# Editing a nanobody against the UPF0250 protein AMJ58_02220

The surface covered by this nanobody spans a helix, neighbouring strands and a stretch near the N-terminus of its target, the UPF0250 protein AMJ58_02220 from unclassified Gammaproteobacteria. Aromatic and aliphatic side chains lie there among charged ones. All structures and binding effects described here are model predictions, not experimental findings.

Target sequence: MSGHDDLFEFPCEFPIKVMGHDTEAFRSLTLAIVERHAGPLPATRISQRSSSRGRFLSMTYTITAQSRDQLDDIYRELSASGVVLVAL

Starting nanobody: QVQLQESGGGLVQAGGSLRLSCAASGTLRRVLHMGWYRQAPGKEREFVAAIIFIGFIYYADSVKGRFTISRDNAKNTVYLQMNSLKPEDTAVYYCAVDILNRGTSDPDEYWGQGTQVTVSS

Predicted structure:
């Protein structure tokens, strides 16, 4: 019996959303982390949204997730980056 | 569809504790995350805490060490244990869940009605 991810079937299109301060370090490091694990992302798979009044930035990286382990690795590295306030 | 019902808010003195509950009903499939947000009068809604489907937990810096999010999958309920409450924690607390439908990368967001937490000094 699968655990909390048993309703996701891989591969699947998966939107990784990260939030942080609006800095170039946040933008570049989060993209680099995602691309190291998932390969290069075309611009059509990258979107951004400013929080109300622009203090925070939300980036969404849509990948073709291959496995739970791949997502675990991405989220762990995003959490350890120092620039990500929350990854969803 | 999904409906969220928050409970457990109220008036509490500074230093006190409250436990918020968010019961989810409906079909909860492909849940990306469940979490808590809050909004004080005149301020923007801000992130408080979330559990994502792979088990990672995130807290806003302002609540780390004081708040604990947990989940009871059997009851489809998420909890926020709030300890060492401060007047600046006063807000309406909202439960939210994001669900990813098949064939799309754009999640559906579901929100509860909110529960008021008031912390007096």
């Amino acid at each position: 019996m699968s655990g909390h991810d048993d309703l996701f079937e891989f591969p699947c299109e998966f939107p990784i959303k990260v939030m942080g301060h609006d800095t170039e370090a946040f933008r570049s490091l989060t993209l680099a982390i995602v691309e190291r694990h998932a390969g290069p992302l075309p611009a059509t798979r990258i979107s951004q949204r400013s929080s109300s009044r622009g203090r925070f930035l939300s980036m969404t990286y849509t990948i073709t997730a291959q496995s739970r382990d791949q997502l675990d690795d991405i989220y762990r590295e995003l959490s350890a980056s120092g620039v990500v306030l929350v990854a969803l | 569809q999904v409906q969220l019902q928050e409970s457990g808010g109220g008036l509490v003195q500074a230093g006190g504790s409250l436990r918020l509950s968010c019961a989810a009903s409906g079909t909860l499939r492909r849940v990306l995350h469940m979490g808590w947000y809050r909004q004080a009068p005149g301020k923007e809604r801000e992130f408080v805490a979330a559990i994502i489907f792979i088990g990672f937990i995130y807290y806003a810096d302002s609540v780390k060490g004081r708040f604990t999010i947990s989940r009871d999958n059997a009851k489809n309920t998420v909890y926020l244990q709030m300890n060492s409450l401060k007047p600046e924690d006063t807000a309406v607390y909202y439960c939210a869940v994001d669900i990813l439908n098949r064939g799309t990368s754009d999640p559906d967001e579901y929100w509860g009605q909110g529960t008021q937490v008031t912390v007096s000094s």

Residues are numbered sequentially along each chain, without an antibody numbering scheme. Every edit is to the nanobody, mostly in its binding loops, CDR1, CDR2 and CDR3. Each design is built on and compared with the best design so far, initially the starting one.

## Threonine in place of Ser105

What does an extra methyl group do at this CDR3 position?

Result: The edit is predicted to be tolerated, with no clear gain, and is not kept. Serine only grazes the target's Glu13, Pro15 and Thr62. Threonine packs against Glu13 and Thr62, but this added contact seems to be worth little.

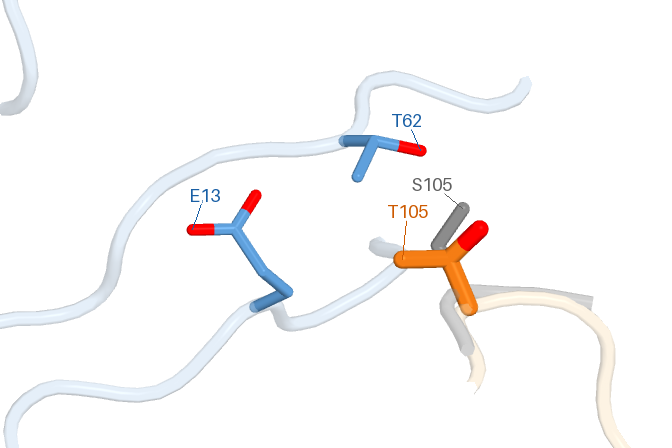
Threonine (orange) in place of Ser105 (gray), with the target's Glu13 and Thr62 (blue). Here and below, any dashes link polar atoms that lie close in one sampled model; only those that persist from model to model count as bonds in the text.

## Glycine in place of Phe56

What happens when this CDR2 position loses its side chain?

Result: The modelled interaction gets weaker, so phenylalanine stays. Its ring lies against Tyr75 and Arg76 on the target's helix, whereas glycine makes no lasting contact. Lost packing is the likely cost, and glycine may also loosen the loop.

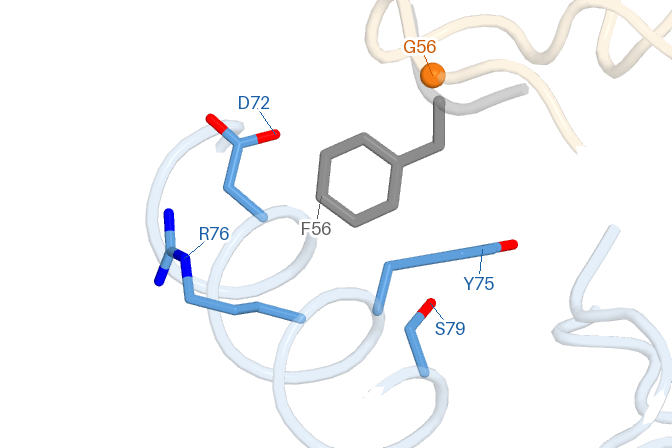
Glycine in place of Phe56, with the target's Asp72, Tyr75, Arg76 and Ser79.

## Phenylalanine in place of Arg30, isoleucine in place of Ala50, glutamate in place of Phe56

How does the design fare with one edit in CDR1 and two in CDR2?

Result: It underperforms badly in silico and is dropped. Beforehand, Arg30 rests on the target's Phe8, Ala50 brushes its Leu88, and Phe56 covers its Tyr75 and Arg76. Afterwards, the nanobody cannot be placed reliably. Putting a charge where a ring packed could contribute, but no single edit can be blamed.

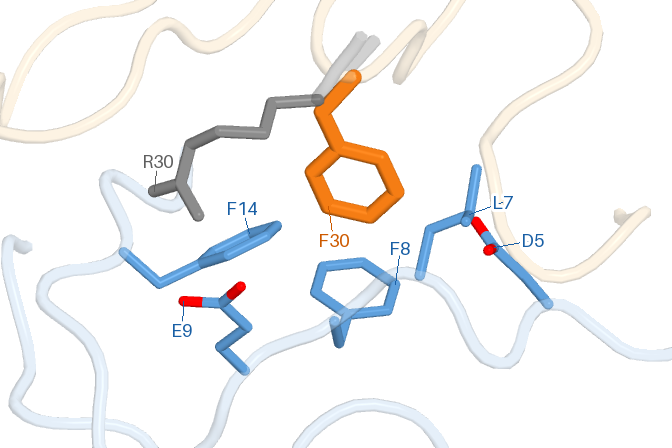
Phenylalanine in place of Arg30, with the target's Asp5, Leu7, Phe8, Glu9 and Phe14.

## Tryptophan in place of His33, glutamate in place of Leu100, alanine in place of Pro107

What follows from a larger ring in CDR1, together with a new charge and the loss of a proline in CDR3?

Result: Predicted affinity falls sharply, and the edits are discarded. The original His33 touches the target's Leu88, Leu100 sits against its Phe8, Phe14 and Pro15, and Pro107 also meets Pro15. The edited design has no dependable binding pose. A carboxylate would suit the nonpolar surroundings of position 100 poorly, though the other edits may share responsibility.

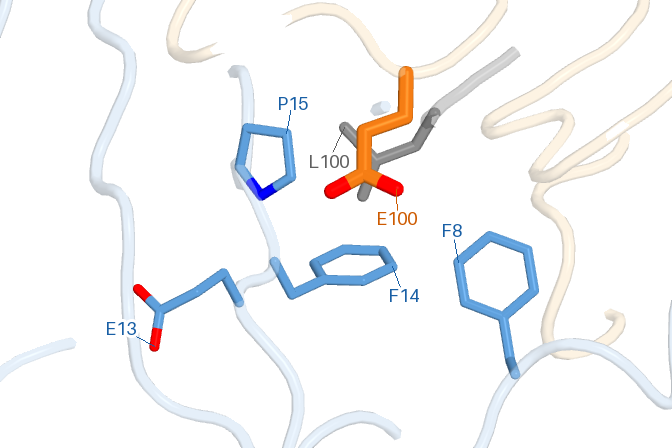
Glutamate in place of Leu100, with the target's Phe8, Glu13, Phe14 and Pro15.

## Phenylalanine in place of Ile54

How does an aromatic ring compare with a branched chain at this CDR2 position?

Result: The design underperforms in silico, and isoleucine remains. Isoleucine packs along the target's helix at Arg68, Asp72 and Tyr75. Phenylalanine keeps Arg68 and Tyr75 but trades Asp72 for Leu71, suggesting that the broad ring sits differently and fits less well.

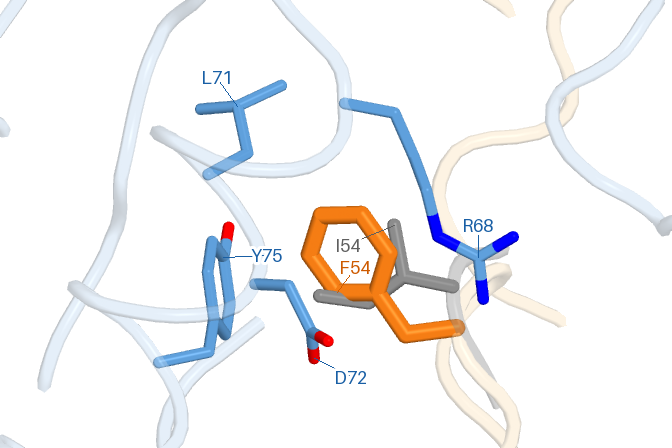
Phenylalanine in place of Ile54, with the target's Arg68, Leu71, Asp72 and Tyr75.

## Serine in place of Ile52

What does a small polar side chain do here in CDR2?

Result: The edit is predicted to be severely damaging and is not kept. Isoleucine bridges the target's Tyr75 and Leu88, linking helix and strand. With serine, no convincing pose emerges. Because this edit is made alone, it suggests that the nonpolar bulk at position 52 helps seat the nanobody.

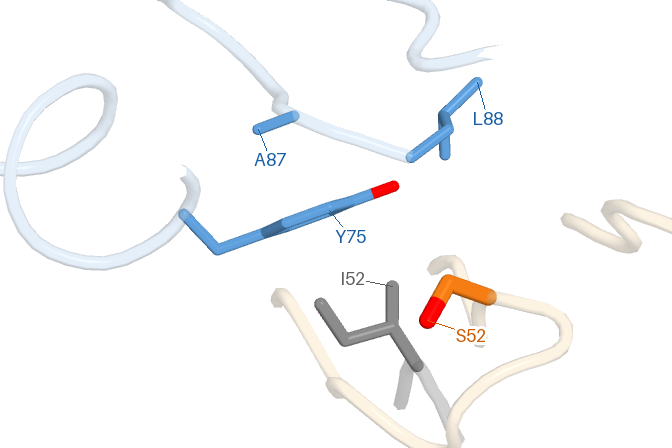
Serine in place of Ile52, with the target's Tyr75, Ala87 and Leu88.

## Leucine in place of Tyr58

What happens when this CDR2 ring gives way to an aliphatic chain?

Result: The modelled interaction gets much weaker, so tyrosine stays. It lies on the target's Val86 and Ala87 and hydrogen-bonds to its Ser79. Leucine leaves the binding pose uncertain. It lacks both ring and hydroxyl, so this design alone cannot say which matters.

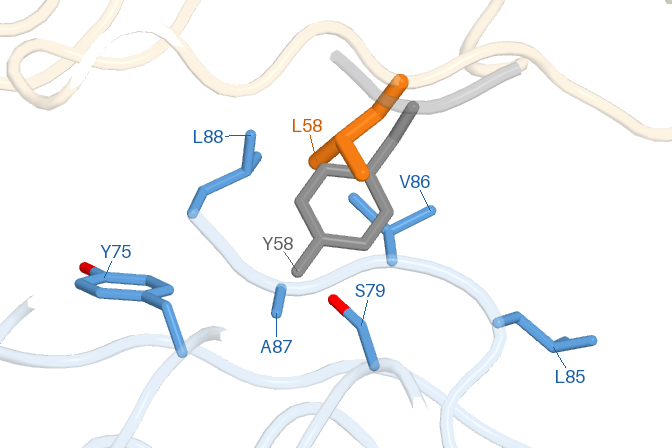
Leucine in place of Tyr58, with the target's Tyr75, Ser79 and Leu85 through Leu88.

## Methionine in place of Phe56

How does a flexible nonpolar chain compare with the ring in CDR2?

Result: Predicted affinity rises, and this becomes the best design so far. Methionine keeps the contact with the target's Tyr75 but not the one with Arg76, and the nanobody's Tyr58 loses its hydrogen bond to the target's Ser79. These losses do not explain the gain; perhaps the pliable chain settles more comfortably against Tyr75.

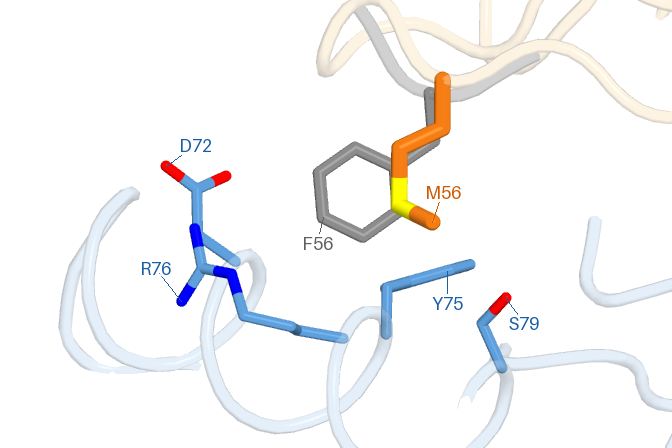
Methionine in place of Phe56, with the target's Asp72, Tyr75, Arg76 and Ser79.

## Tryptophan in place of Ile54

What does the largest side chain do at this CDR2 position?

Result: The design underperforms by a wide margin in silico and is dropped. Tryptophan keeps the target's Arg68, reaches its Phe14 and Leu71, and hydrogen-bonds to its Asp72, but gives up Tyr75. The nanobody's neighbouring Phe53 also loses its packing on the target's Leu71 and Tyr75. The bulky ring appears to crowd its neighbour, a cost the new hydrogen bond does not repay.

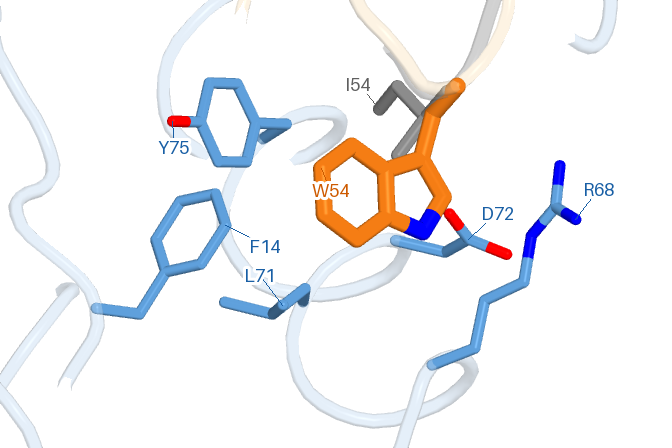
Tryptophan in place of Ile54, with the target's Phe14, Arg68, Leu71, Asp72 and Tyr75.

## Valine in place of Phe53

What changes when this CDR2 side chain shrinks but stays nonpolar?

Result: Predicted affinity falls, and phenylalanine is retained. In the best design so far, its ring spans the target's Phe8, Phe14, Arg68, Leu71 and Tyr75. Valine holds only Phe8 and Phe14, apparently being too short to reach the helix as well.

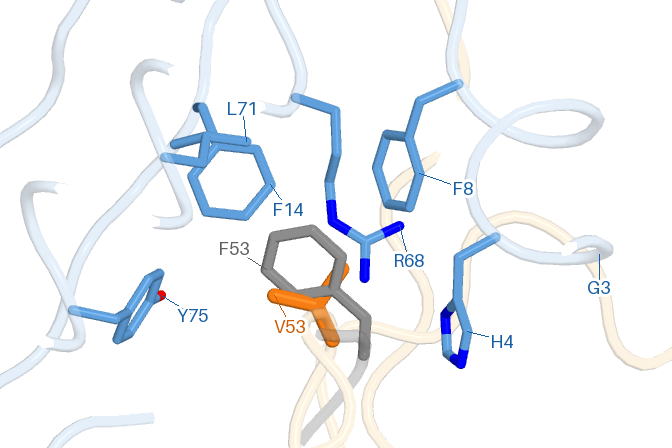
Valine in place of Phe53, with target residues including Phe8, Phe14, Arg68, Leu71 and Tyr75.

## Lysine in place of Met56

How does a similarly flexible chain with a positive charge behave in CDR2?

Result: The edit is predicted to be damaging, so methionine stays. Lysine leaves the target's Tyr75 for Ser79, and the nanobody's Tyr58 regains its hydrogen bond to that serine. Losing Tyr75 probably matters more, and the charge may be unwelcome near the target's Arg76.

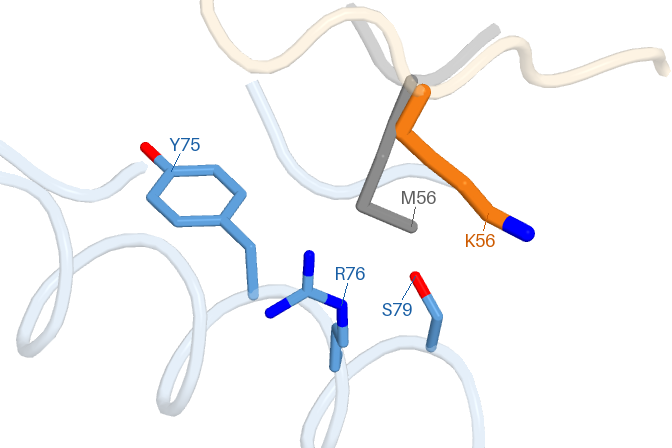
Lysine in place of Met56, with the target's Tyr75, Arg76 and Ser79.

## Leucine in place of Ile54

What does moving the branch point of this CDR2 side chain do?

Result: The modelled interaction gets stronger, making this the best design so far. Leucine meets the same target residues as isoleucine, Arg68, Asp72 and Tyr75, and the hydrogen bond from the nanobody's Tyr58 to the target's Ser79 returns. A subtly better shape may be responsible, since leucine keeps the modest size that both aromatic replacements exceed.

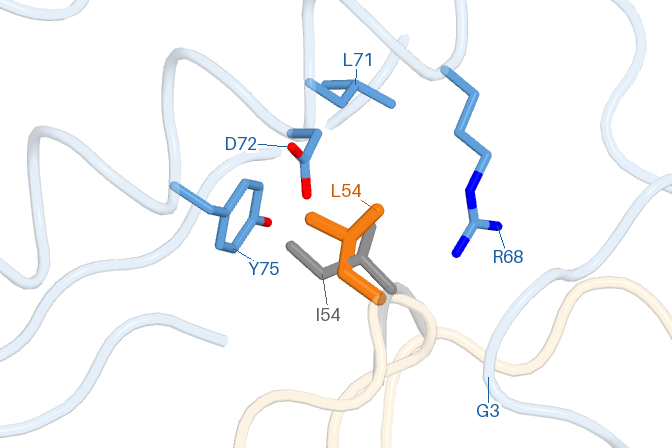
Leucine in place of Ile54, with target residues including Arg68, Leu71, Asp72 and Tyr75.

## Threonine in place of Ile52, phenylalanine in place of Tyr58, threonine in place of Asp98

How do two edits in CDR2 combine with one in CDR3?

Result: Together they are predicted to be tolerated, but bring no clear gain and are not adopted. Thr52 keeps the target's Leu88 and loses Tyr75. Phe58 stays on the target's Val86 and Ala87, and packs on Ser79 instead of hydrogen-bonding to it. Position 98 makes no lasting contact either way. Elsewhere, the nanobody's Phe53 lets go of the target's Leu71, and Met56 loses a contact it was making with the target's Arg76. Gains and losses may be cancelling.

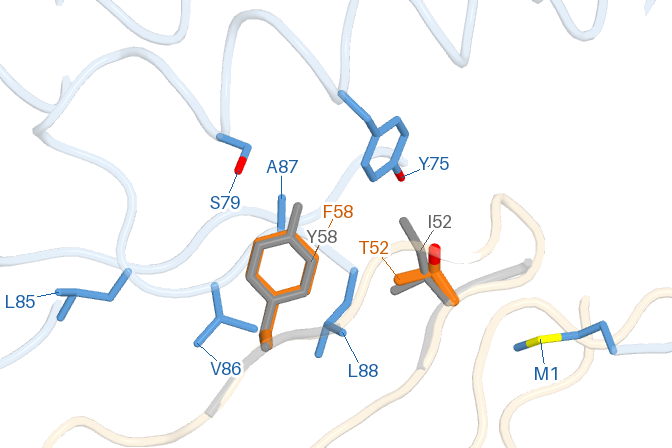
Phenylalanine in place of Tyr58 and threonine in place of Ile52, with target residues including Tyr75, Ser79, Val86, Ala87 and Leu88.

## Phenylalanine in place of Tyr58, threonine in place of Asp98, serine in place of Thr104

What happens when the same edits at 58 and 98 come with another CDR3 edit, leaving Ile52 intact?

Result: This combination outperforms the best design so far in silico, and all three edits are carried forward. Phe58 again packs on the target's Ser79, Val86 and Ala87. Position 98 still has no stable target contact, and serine, like threonine, only skims the target's Glu13. No edit can be credited individually. The hydroxyl at 58 does seem dispensable here, which points to the missing ring as leucine's earlier problem.

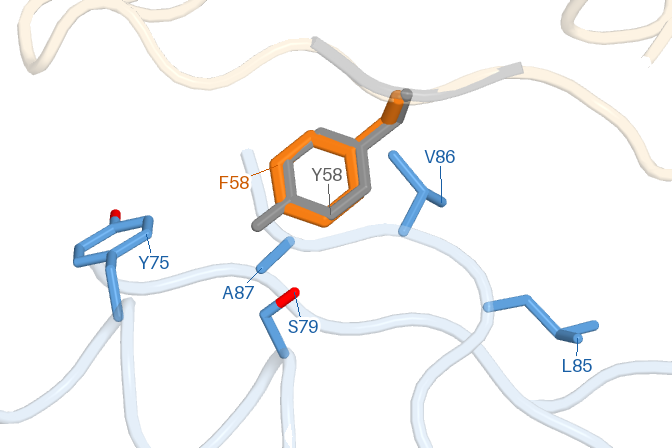
Phenylalanine in place of Tyr58, with the target's Tyr75, Ser79, Leu85, Val86 and Ala87.

## Proline in place of Phe58, arginine in place of Tyr59, asparagine in place of Ser105

How does the design respond to replacing two adjacent CDR2 rings along with a CDR3 serine?

Result: Predicted affinity falls steeply, and the edits are rejected. Pro58 keeps the target's Val86 but loses Ser79 and Ala87. Arg59 lacks tyrosine's light touch on the target's Leu85, and Asn105 brushes only its Glu13, no longer Pro15 or Thr62. The nanobody's Leu32 and Phe47 pick up the target's Pro15 and Leu88, respectively, without rescuing the design. Losing the ring at 58 is a plausible cause, though it is not isolated.

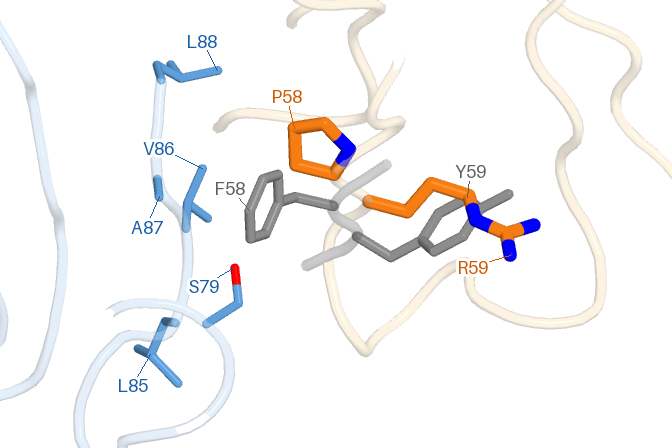
Proline in place of Phe58 and arginine in place of Tyr59, with the target's Ser79 and Leu85 through Leu88.

## Arginine in place of Asn101

What does a long, positively charged side chain do at this CDR3 position?

Result: The modelled interaction is essentially unchanged, and the edit is not kept. Neither residue holds a contact with the target. The nanobody's framework residue Glu44 gains a hydrogen bond to the backbone of the target's Arg53, with no evident benefit.

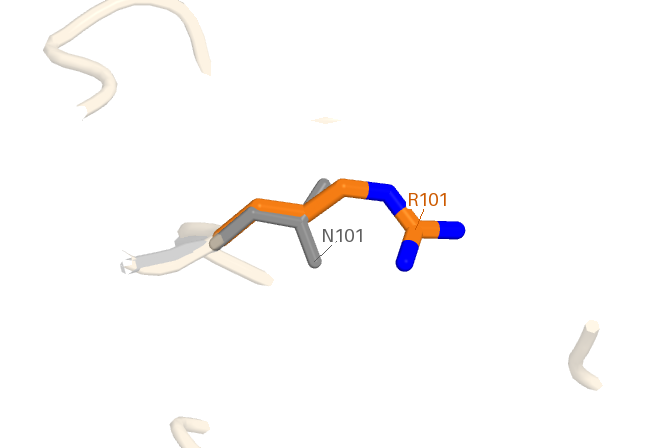
Arginine in place of Asn101, with no target residue near enough to be drawn.

## Lysine in place of Arg102

How does exchanging one positive side chain for another affect CDR3?

Result: Predicted affinity holds about level, so arginine stays. Both residues form a salt bridge with the target's Glu9, suggesting that either way of presenting the charge serves.

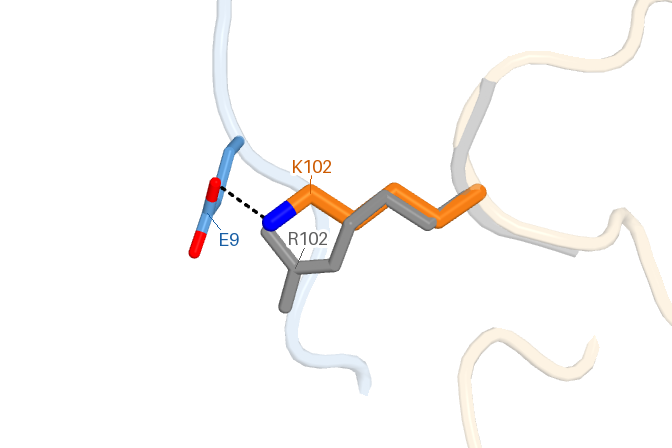
Lysine in place of Arg102, with the target's Glu9.

## Serine in place of Arg29

What follows from shortening this CDR1 side chain and removing its charge?

Result: The edit is predicted to be tolerated, without improvement, and is not adopted. Arg29 packs on the target's Leu7 in the starting design but has no persistent contact in the best design so far. Serine has none either, so there seems little to lose.

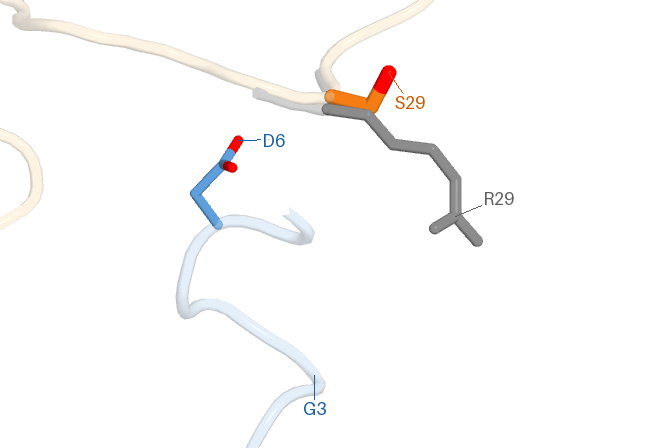
Serine in place of Arg29, with the target's Gly3 and Asp6.

## The best design overall

The best design carries leucine in place of Ile54, methionine in place of Phe56, phenylalanine in place of Tyr58, threonine in place of Asp98 and serine in place of Thr104. It far outperforms the starting nanobody in silico, and its interface is modelled with confidence.

Final nanobody: QVQLQESGGGLVQAGGSLRLSCAASGTLRRVLHMGWYRQAPGKEREFVAAIIFLGMIFYADSVKGRFTISRDNAKNTVYLQMNSLKPEDTAVYYCAVTILNRGSSDPDEYWGQGTQVTVSS

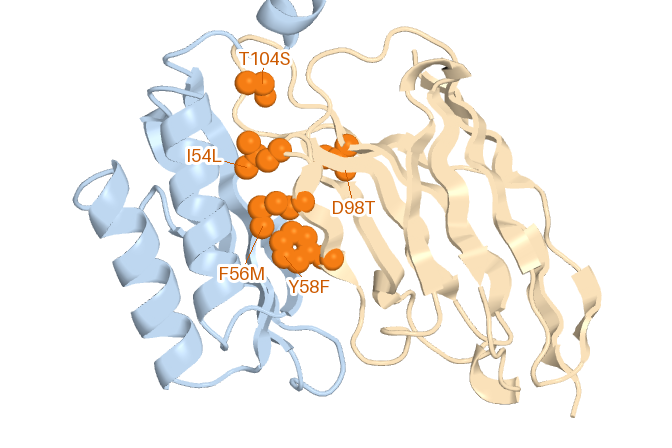
The whole final complex, with the target in pale blue, the nanobody in pale orange and the side chains that differ from the start as orange spheres.

## What this target wants from a binder

The predictions favor a largely nonpolar CDR2, fitted around the target's Tyr75. At nanobody position 52 they favor isoleucine, bridging the target's Tyr75 and Leu88; threonine is tolerated only as tested alongside other edits. Position 53 does best with a ring that reaches from the target's Phe8 and Phe14 to its helix. Position 54 suits a medium aliphatic chain, preferably leucine, and position 56 suits the flexible, uncharged methionine. Position 58 favors an aromatic ring over the target's Val86 and Ala87, with the hydroxyl apparently optional.

Around this core, the nanobody's Arg30, Leu32, Leu100 and Pro107 cover the target's Phe8, Phe14 and Pro15. The nanobody's His33, Phe47 and Glu44 meet the target's Leu88, Val86 and Ser52, respectively. None of these nanobody residues is edited alone, so their individual importance is unsettled. Either arginine or lysine at 102 pairs with the target's Glu9, and the single edits at 29, 101 and 105 make little predicted difference.

The predictions argue against serine at 52, a short chain at 53, aromatic bulk at 54, glycine or lysine at 56, and loss of the ring at 58. They favor well-fitted packing over a hydrogen bond gained at its expense.